Scientist: The target is the phage Holliday junction resolvase from Bacillales incertae sedis: MKTFAGTIRFFVEGVPVPKARPRVVRRPNGSAYAYTPKRTREWEELIAWVARQKIEKPFEGPVRMELTFFLPRPKNGKSPFPVHRFDADNLGKSAIDALNGVAVVDDGQIVELIIRKRYGDPAGVKIEIEAL

The starting nanobody, numbered sequentially along its chain, is: QVKLQESGGGLVQPGGSLRLSCASSVPLSSLNANGWYRQAPGKQRELVAGILSSGYIIYADSVKGRFTISRDDAKNTVFLQMNSLTTEDTAVYYCNAFIYRRGRAYDYWGQGTQVTVSS

Predicted structure:
């Protein structure tokens, strides 16, 4: 059973990592290849693995997705919102890439997307997916 | 194709210990995660413990402090040390390998090994 009323909710604990640009490495012969930085790869693997525990089969139709990222508050941080740390879209892109092929068959199925940044303890991402 | 072989299950009295092993047909470094799951009669399969390729470990709350997952990359084997067993631990235990590549997830399962905790 996917959800109560067609919604799946779960939390992935860990300090969120935004999608980083792939690094380009030159070989001695002048050719190049790209790779994903280790921190981004590890965060995405964790999301995918946790999502697999909660979702036996990917959603196949249109979905609404909500992602709430809880970031650690800096020692002297006084702002109510984390306005100077990580772009919400880059945080969302990393999580969506991790959920592609796990929570949804294709991320094109996401017809409504809400991304929130907040301070929170523990740090992590709350993921909500609702079949429409 | 990843093939997984569990061993080490059996009958044990409450308070006892068992060590489960899972041999992998491929290097563990080629997998994104390995896990132990269990399924008791009439219940859904649940995660017991998991270990990511990064070394990050997750335990179910019900087994924290009693169970330890580990891996031996040289032997391509994942272990589950189960201590202080109770009757609630009775289940078929399955080894899992998880591969995530380019937005596609693959799970591979062993055939399972029975653990029975009974007086």
């Amino acid at each position: 059973m996917k959800t109560f009323a067609g919604t799946i909710r779960f939390f992935v604990e860990g300090v969120p990592v935004p999608k980083a640009r792939p690094r380009v490495v030159r070989r001695p012969n002048g050719s190049a290849y790209a790779y994903t930085p280790k921190r981004t790869r590890e965060w995405e693997e964790l999301i995918a693995w946790v999502a697999r525990q909660k979702i036996e089969k990917p959603f196949e139709g249109p979905v609404r997705m909500e992602l709430t990222f809880f970031l650690p508050r800096p020692k002297n941080g006084k702002s109510p919102f984390p306005v100077h740390r990580f772009d919400a879209d880059n945080l969302g892109k990393s999580a969506i890439d991790a959920l592609n092929g796990v929570a949804v068959v294709d991320d094109g199925q996401i017809v409504e997307l809400i991304i929130r940044k907040r301070y929170g303890d523990p740090a992590g991402v709350k993921i909500e997916i609702e079949a429409l | 194709q990843v093939k997984l072989q569990e061993s080490g299950g059996g009958l044990v009295q409450p308070g006892g210990s068992l060590r489960l092993s899972c041999a992998s047909s491929v290097p563990l470094s080629s997998l994104n995660a390995n896990g132990w799951y269990r399924q008791a009669p009439g219940k859904q399969r649940e995660l017991v413990a998991g270990i990511l390729s990064s070394g990050y470990i997750i335990y179910a709350d019900s087994v924290k402090g009693r169970f330890t997952i580990s891996r031996d990359d040289a032997k391509n084997t994942v272990f589950l040390q189960m201590n202080s067993l109770t009757t609630e631990d009775t289940a078929v235990y399955y080894c899992n390998a998880f591969i995530y590549r380019r937005g596609r997830a693959y799970d591979y399962w062993g055939q399972g090994t029975q653990v029975t905790v009974s007086s």

Colleague: All structures and binding effects here are computed, not measured, and may be mistaken.

Scientist: What does p.Ile58Asp do? In the binder's CDR2, Ile58 rests against the target's Trp49.

Colleague: Predicted binding is far stronger, and this variant becomes the running best. Asp58 hydrogen-bonds to Trp49, so a polar partner for the indole NH probably serves better here than hydrophobic contact alone.

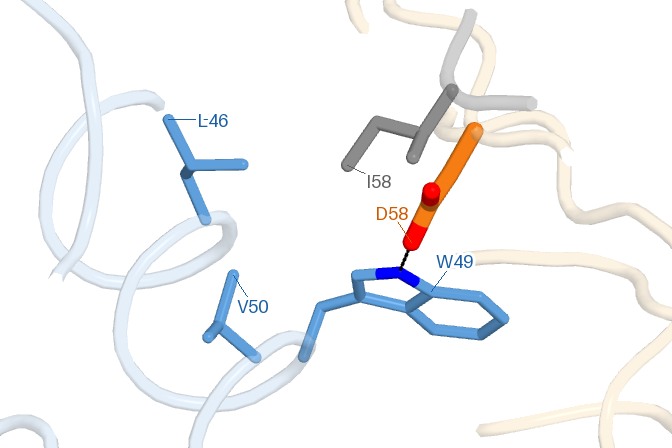
The p.Ile58Asp site near target Leu46, Trp49 and Val50, with the old side chain gray, the new one orange and target residues blue. In every panel, a dashed line is a polar contact in that particular model; the discussion ignores those that don't recur across predictions.

Scientist: Next is p.Leu52Glu, at a CDR2 leucine that lies against target Leu46 and Trp49.

Colleague: It is expected to hurt badly, and the binder can no longer be placed reliably. Burying a charge against that hydrophobic patch is probably costly.

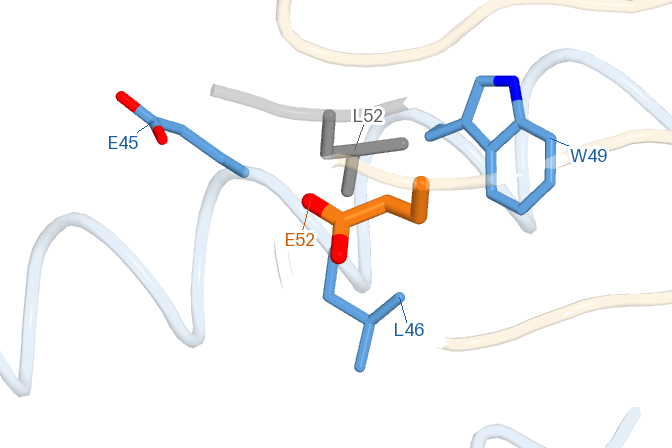
The p.Leu52Glu substitution beside target Glu45, Leu46 and Trp49.

Scientist: What about p.Leu52Arg + p.Ser53Arg + p.Phe98Tyr? Besides Leu52, this changes Ser53, which hydrogen-bonds to target Glu45, and CDR3's Phe98, which contacts target Ala48, Trp49 and Arg52.

Colleague: Predicted binding is much weaker, with no trustworthy arrangement of the complex. Another charge at binder position 52 is a plausible cause, but the substitutions can't be separated.

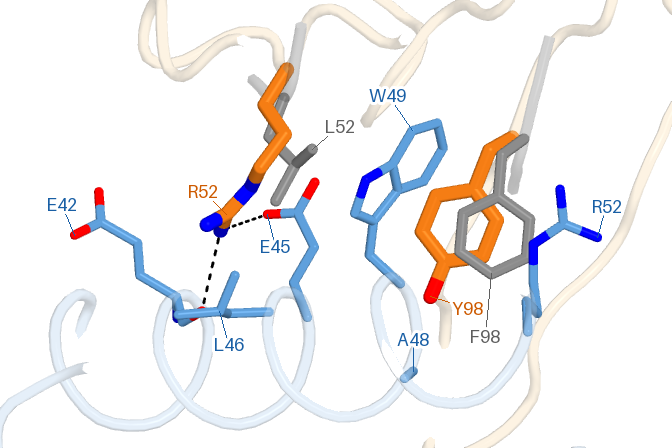
The p.Phe98Tyr and p.Leu52Arg substitutions among target Glu45, Leu46, Ala48, Trp49 and Arg52.

Scientist: Consider p.Asn32Ser + p.Asn34Leu + p.Asp107Trp. In CDR1, Asn32 hydrogen-bonds to target Glu45 and Asn34 grazes target Trp49; CDR3's Asp107 forms a salt bridge with target Arg52.

Colleague: Little change is predicted, so the running best stays. Ser32 keeps the hydrogen bond, Leu34 remains peripheral, and Trp107 lies against target Trp49 and Arg52. Binder Tyr100 gains target Glu44 and Glu45 but leaves Val102, while binder Phe98 leaves target Arg52. New contacts may offset the lost ones.

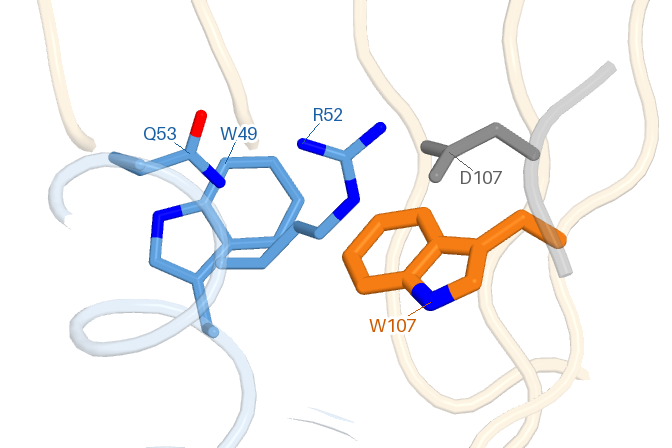
The p.Asp107Trp substitution near target Trp49, Arg52 and Gln53.

Scientist: And p.Tyr56Arg + p.Asp58Glu + p.Asp107Ser? CDR2's Tyr56 touches target Leu46, while the aspartates hold target Trp49 and Arg52, respectively.

Colleague: Predicted binding is about the same. Arg56 keeps Leu46 and hydrogen-bonds to the backbone of target Glu13. Glu58 touches Trp49 without the hydrogen bond, Ser107 hardly reaches Arg52, and framework Tyr37 loses its bond to target Gln53. The backbone of binder Ala105 now bonds to target Arg52, so gains and losses perhaps balance.

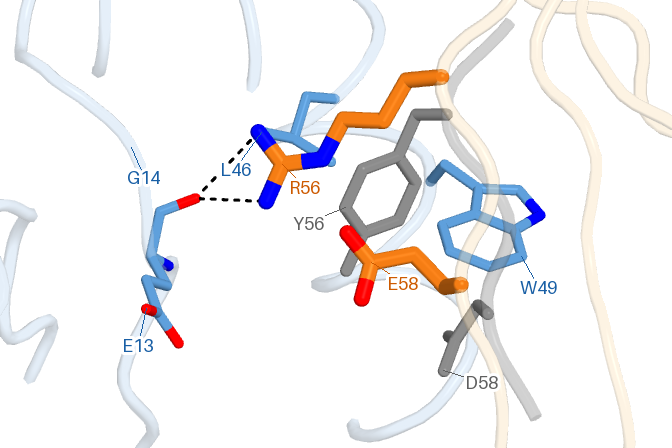
The p.Tyr56Arg and p.Asp58Glu substitutions with target Glu13, Leu46 and Trp49.

Scientist: How does p.Tyr100Leu fare? This CDR3 tyrosine contacts target Ala48, Ala98 and Val102, and hydrogen-bonds to the backbone of Asp97 and Ala98.

Colleague: It is expected to make little difference. Leu100 sits against target Glu44, Glu45 and Ala48 instead. The backbone of binder Ser53 and Ser54 gains hydrogen bonds to Glu45, possibly compensating for those the tyrosine made.

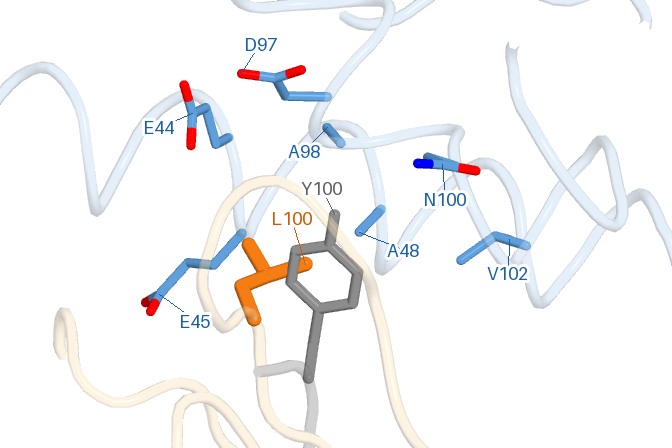
The p.Tyr100Leu substitution amid target Glu44, Glu45, Ala48, Asp97 and Ala98.

Scientist: Then comes p.Ser54Gly + p.Tyr100His + p.Gly103Arg. Alongside that same tyrosine, CDR2's Ser54 touches target Glu42, and CDR3's Gly103 skims target Asn100 and Gly101.

Colleague: Predicted binding is stronger, and all three substitutions enter the running best. Arg103 contacts target Asn100 and forms a salt bridge with the target's Asp107. His100 touches target Ala48 and Ala98 and hydrogen-bonds to the backbone of Ala98 and Asn100. Gly54 makes scant contact, and binder Phe98 leaves target Trp49. The added charge pair may contribute, though no variant isolates it.

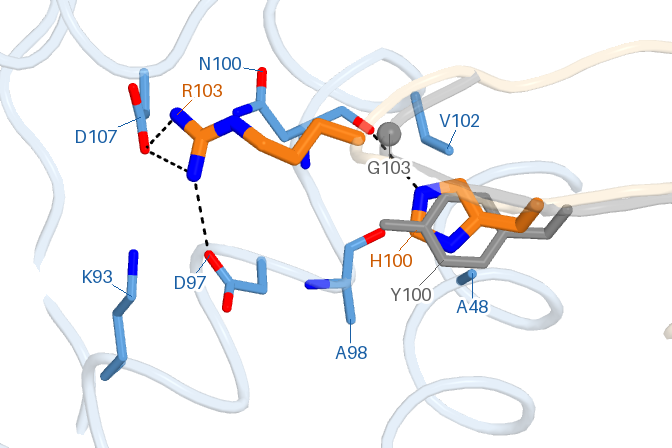
The p.Tyr100His and p.Gly103Arg substitutions with target Ala48, Ala98, Asn100 and Asp107.

Scientist: What of p.Asn96Trp, at a CDR3 residue that only brushes target Arg52?

Colleague: That is expected to hurt. Trp96 reaches target Trp49, and binder His100 gains Val102, but framework Tyr37 and Leu47 lose their hydrogen bond and packing, respectively, with target Gln53. Binder Phe98 also leaves target Ala48. The bulky ring probably displaces its neighbours.

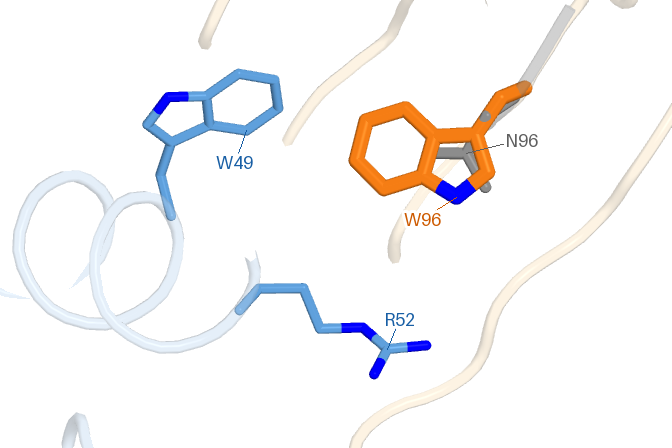
The p.Asn96Trp substitution near target Trp49 and Arg52.

Scientist: Does p.Asp107Glu matter, given the binder aspartate's salt bridge to target Arg52?

Colleague: Predicted binding is essentially unchanged. Glu107 keeps the bridge and also lies along the arginine, so either acid seems to fit.

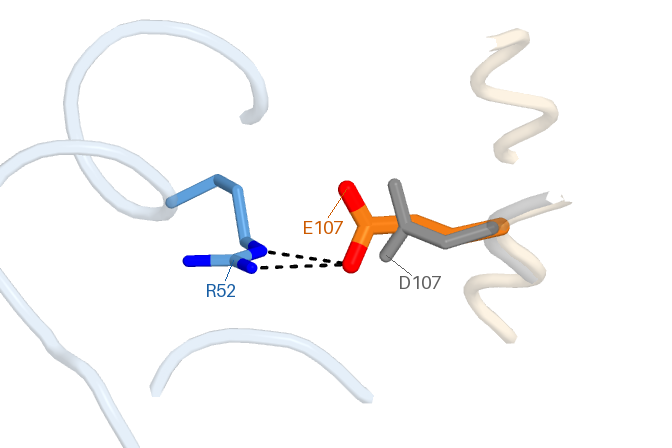
The p.Asp107Glu substitution opposite target Arg52.

Scientist: Take p.Asn32Asp + p.Gly54Ile + p.Phe98Met. Asn32 bonds to target Glu45, Gly54 is just within reach of target Glu42 and Glu45, and Phe98 covers target Ala48 and Arg52.

Colleague: The combination is expected to hurt greatly. Asp32 forms a salt bridge with target Arg41 but sits near the like-charged Glu45. Ile54 touches Glu42, and Met98 keeps Arg52 while losing Ala48. Repulsion and the missing aromatic ring could both contribute.

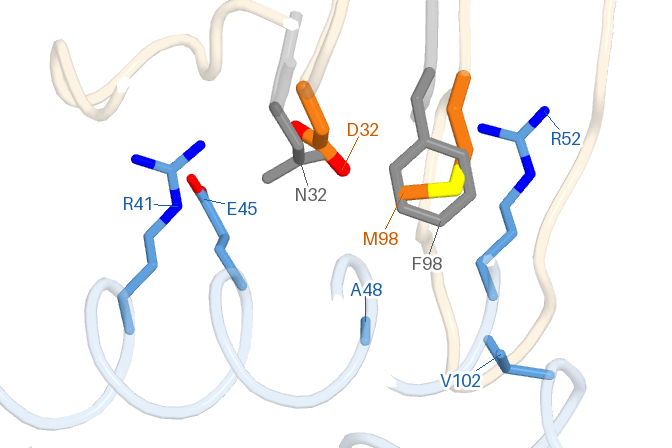
The p.Phe98Met and p.Asn32Asp substitutions with target Arg41, Glu45, Ala48 and Arg52.

Scientist: What happens with p.Ser53Lys + p.Phe98Val + p.Asp107Thr? The old residues engage target Glu45, Ala48 and Arg52.

Colleague: Predicted binding falls sharply, and the binder's position becomes uncertain. Earlier variants tolerate losing the acid at binder position 107, so shrinking Phe98 is a likelier cause, although Lys53 can't be excluded.

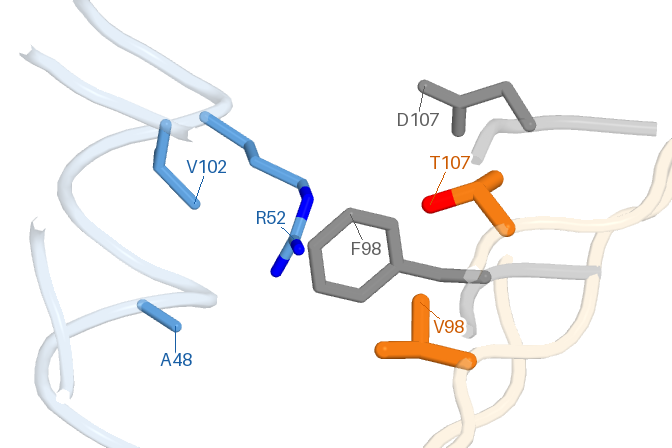
The p.Phe98Val and p.Asp107Thr substitutions near target Ala48, Arg52 and Val102.

Scientist: And p.Asn32Tyr, replacing the asparagine that bonds to target Glu45?

Colleague: Weaker binding is predicted. Tyr32 touches Glu45 without hydrogen-bonding. Binder His100 loses target Ala48 and its bond to Ala98, and binder Tyr37 loses its bond to target Gln53. The ring may be too large for this spot.

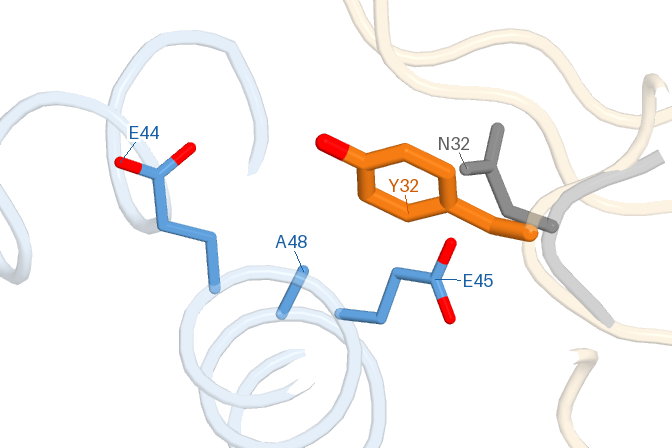
The p.Asn32Tyr substitution beside target Glu44, Glu45 and Ala48.

Scientist: How about p.Tyr56Ala, at the tyrosine lying on target Leu46?

Colleague: The expected effect is negligible. Ala56 has no consistent contact with the target, which suggests the tyrosine contributes little.

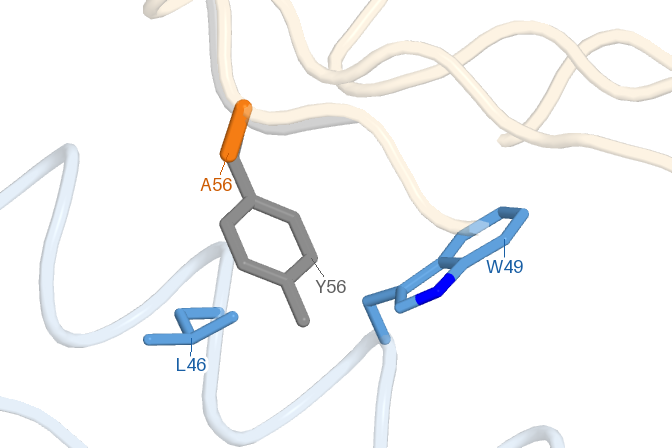
The p.Tyr56Ala substitution near target Leu46 and Trp49.

Scientist: Now p.Leu52Ala + p.Phe98Ala + p.Arg103Tyr. Leu52 contacts target Glu45, Leu46 and Trp49; Phe98 contacts target Ala48 and Arg52; Arg103 engages target Asn100 and Asp107.

Colleague: Much weaker binding is predicted, without a dependable model of the complex. Stripping hydrophobic bulk while removing a salt bridge probably leaves too little to anchor the binder, though each substitution's share is unknown.

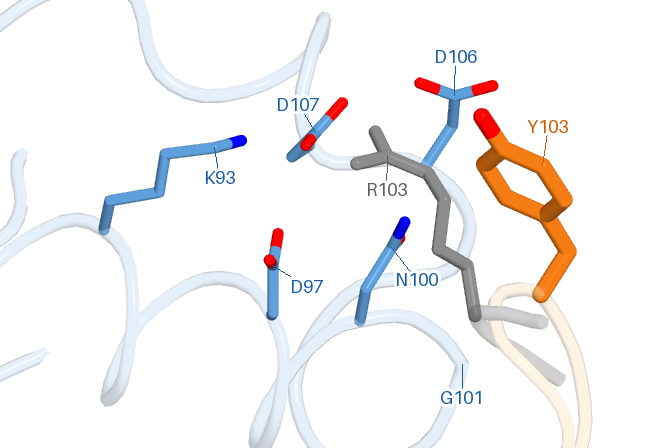
The p.Arg103Tyr substitution near target Asp97, Asn100 and Asp107.

Scientist: What does p.Asn32Ser + p.Ser53Arg + p.Asp107Glu give? Asn32 and Ser53 both hydrogen-bond to target Glu45, and binder Asp107 pairs with target Arg52.

Colleague: It is expected to help, and becomes the running best. Ser32 keeps its bond, and Arg53 forms a salt bridge with Glu45 while lying against target Arg41 despite their like charges. Glu107 retains its bridge. Binder Phe98 regains target Trp49 and Arg103 adds contacts with target Asp97 and Asn100, while Leu52 and Asp58 shed some packing. Since p.Asp107Glu alone is neutral, the changes around Glu45 may matter more. Arg53's presence here also suggests it isn't the main problem in the earlier variant carrying it.

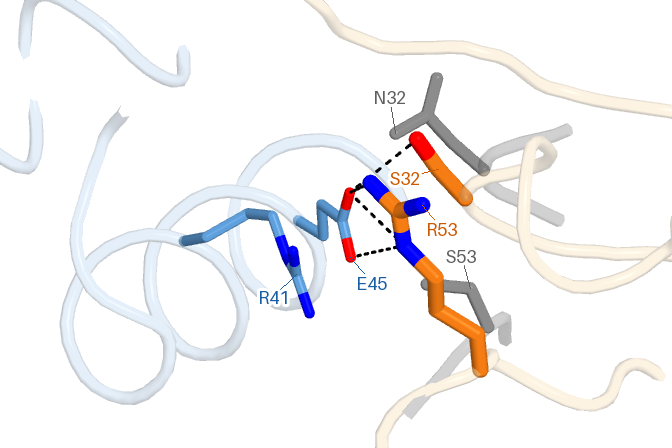
The p.Ser53Arg and p.Asn32Ser substitutions with target Arg41 and Glu45.

Scientist: And p.Ala33Asp + p.Leu52Tyr + p.Glu107Ser? CDR1's Ala33 sits on target Trp49, Leu52 on target Leu46 and Trp49, and Glu107 pairs with target Arg52.

Colleague: Predicted binding is far weaker, and no reliable placement emerges. A charge and a larger ring beside Trp49 may disrupt the hydrophobic fit, though neither is examined alone.

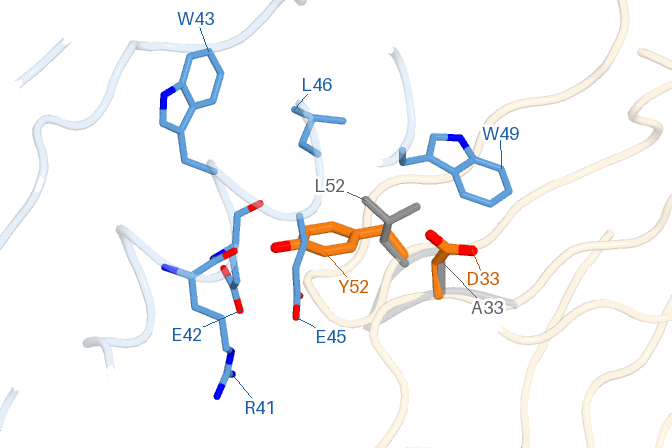
The p.Leu52Tyr and p.Ala33Asp substitutions, overlaid on the earlier design's pose, near target Glu45, Leu46 and Trp49.

Scientist: Which design is best overall?

Colleague: The one carrying p.Asn32Ser + p.Ser53Arg + p.Ser54Gly + p.Ile58Asp + p.Tyr100His + p.Gly103Arg + p.Asp107Glu. Its predicted binding is far stronger than the starting nanobody's, and its interface is modelled with confidence: QVKLQESGGGLVQPGGSLRLSCASSVPLSSLSANGWYRQAPGKQRELVAGILRGGYIDYADSVKGRFTISRDDAKNTVFLQMNSLTTEDTAVYYCNAFIHRRRRAYEYWGQGTQVTVSS

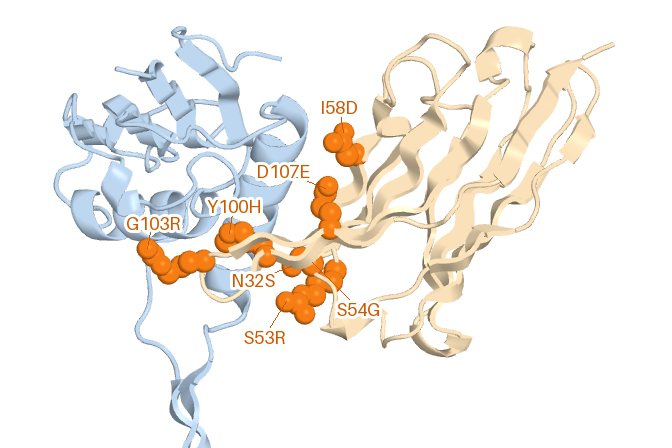
The whole final complex, with the target pale blue, the binder pale orange and side chains that differ from the start as orange spheres.

Scientist: So what does this target want from a binder?

Colleague: The predictions favor a close hydrophobic fit around target Leu46, Ala48 and Trp49, supplied by binder Ala33, Leu47, Leu52 and Phe98. Every variant replacing Leu52 or Phe98 is predicted to bind far more weakly, although only p.Leu52Glu isolates either position.

Around that core they favor polar partners. Binder Asp58, bonding to target Trp49, is the clearest single gain. Target Glu45 suits a small hydrogen-bond donor at binder position 32 and arginine at 53. Binder His100 and Arg103 engage the target from Asp97 to Asn100, with Arg103 also pairing with target Asp107, though their benefit appears only in combination. Binder positions 56 and 107 are tolerant.

The predictions argue against charge at binder position 52, bulky rings at 32 or 96 and, less certainly, an acid at 32 or 33 or a smaller side chain at 98.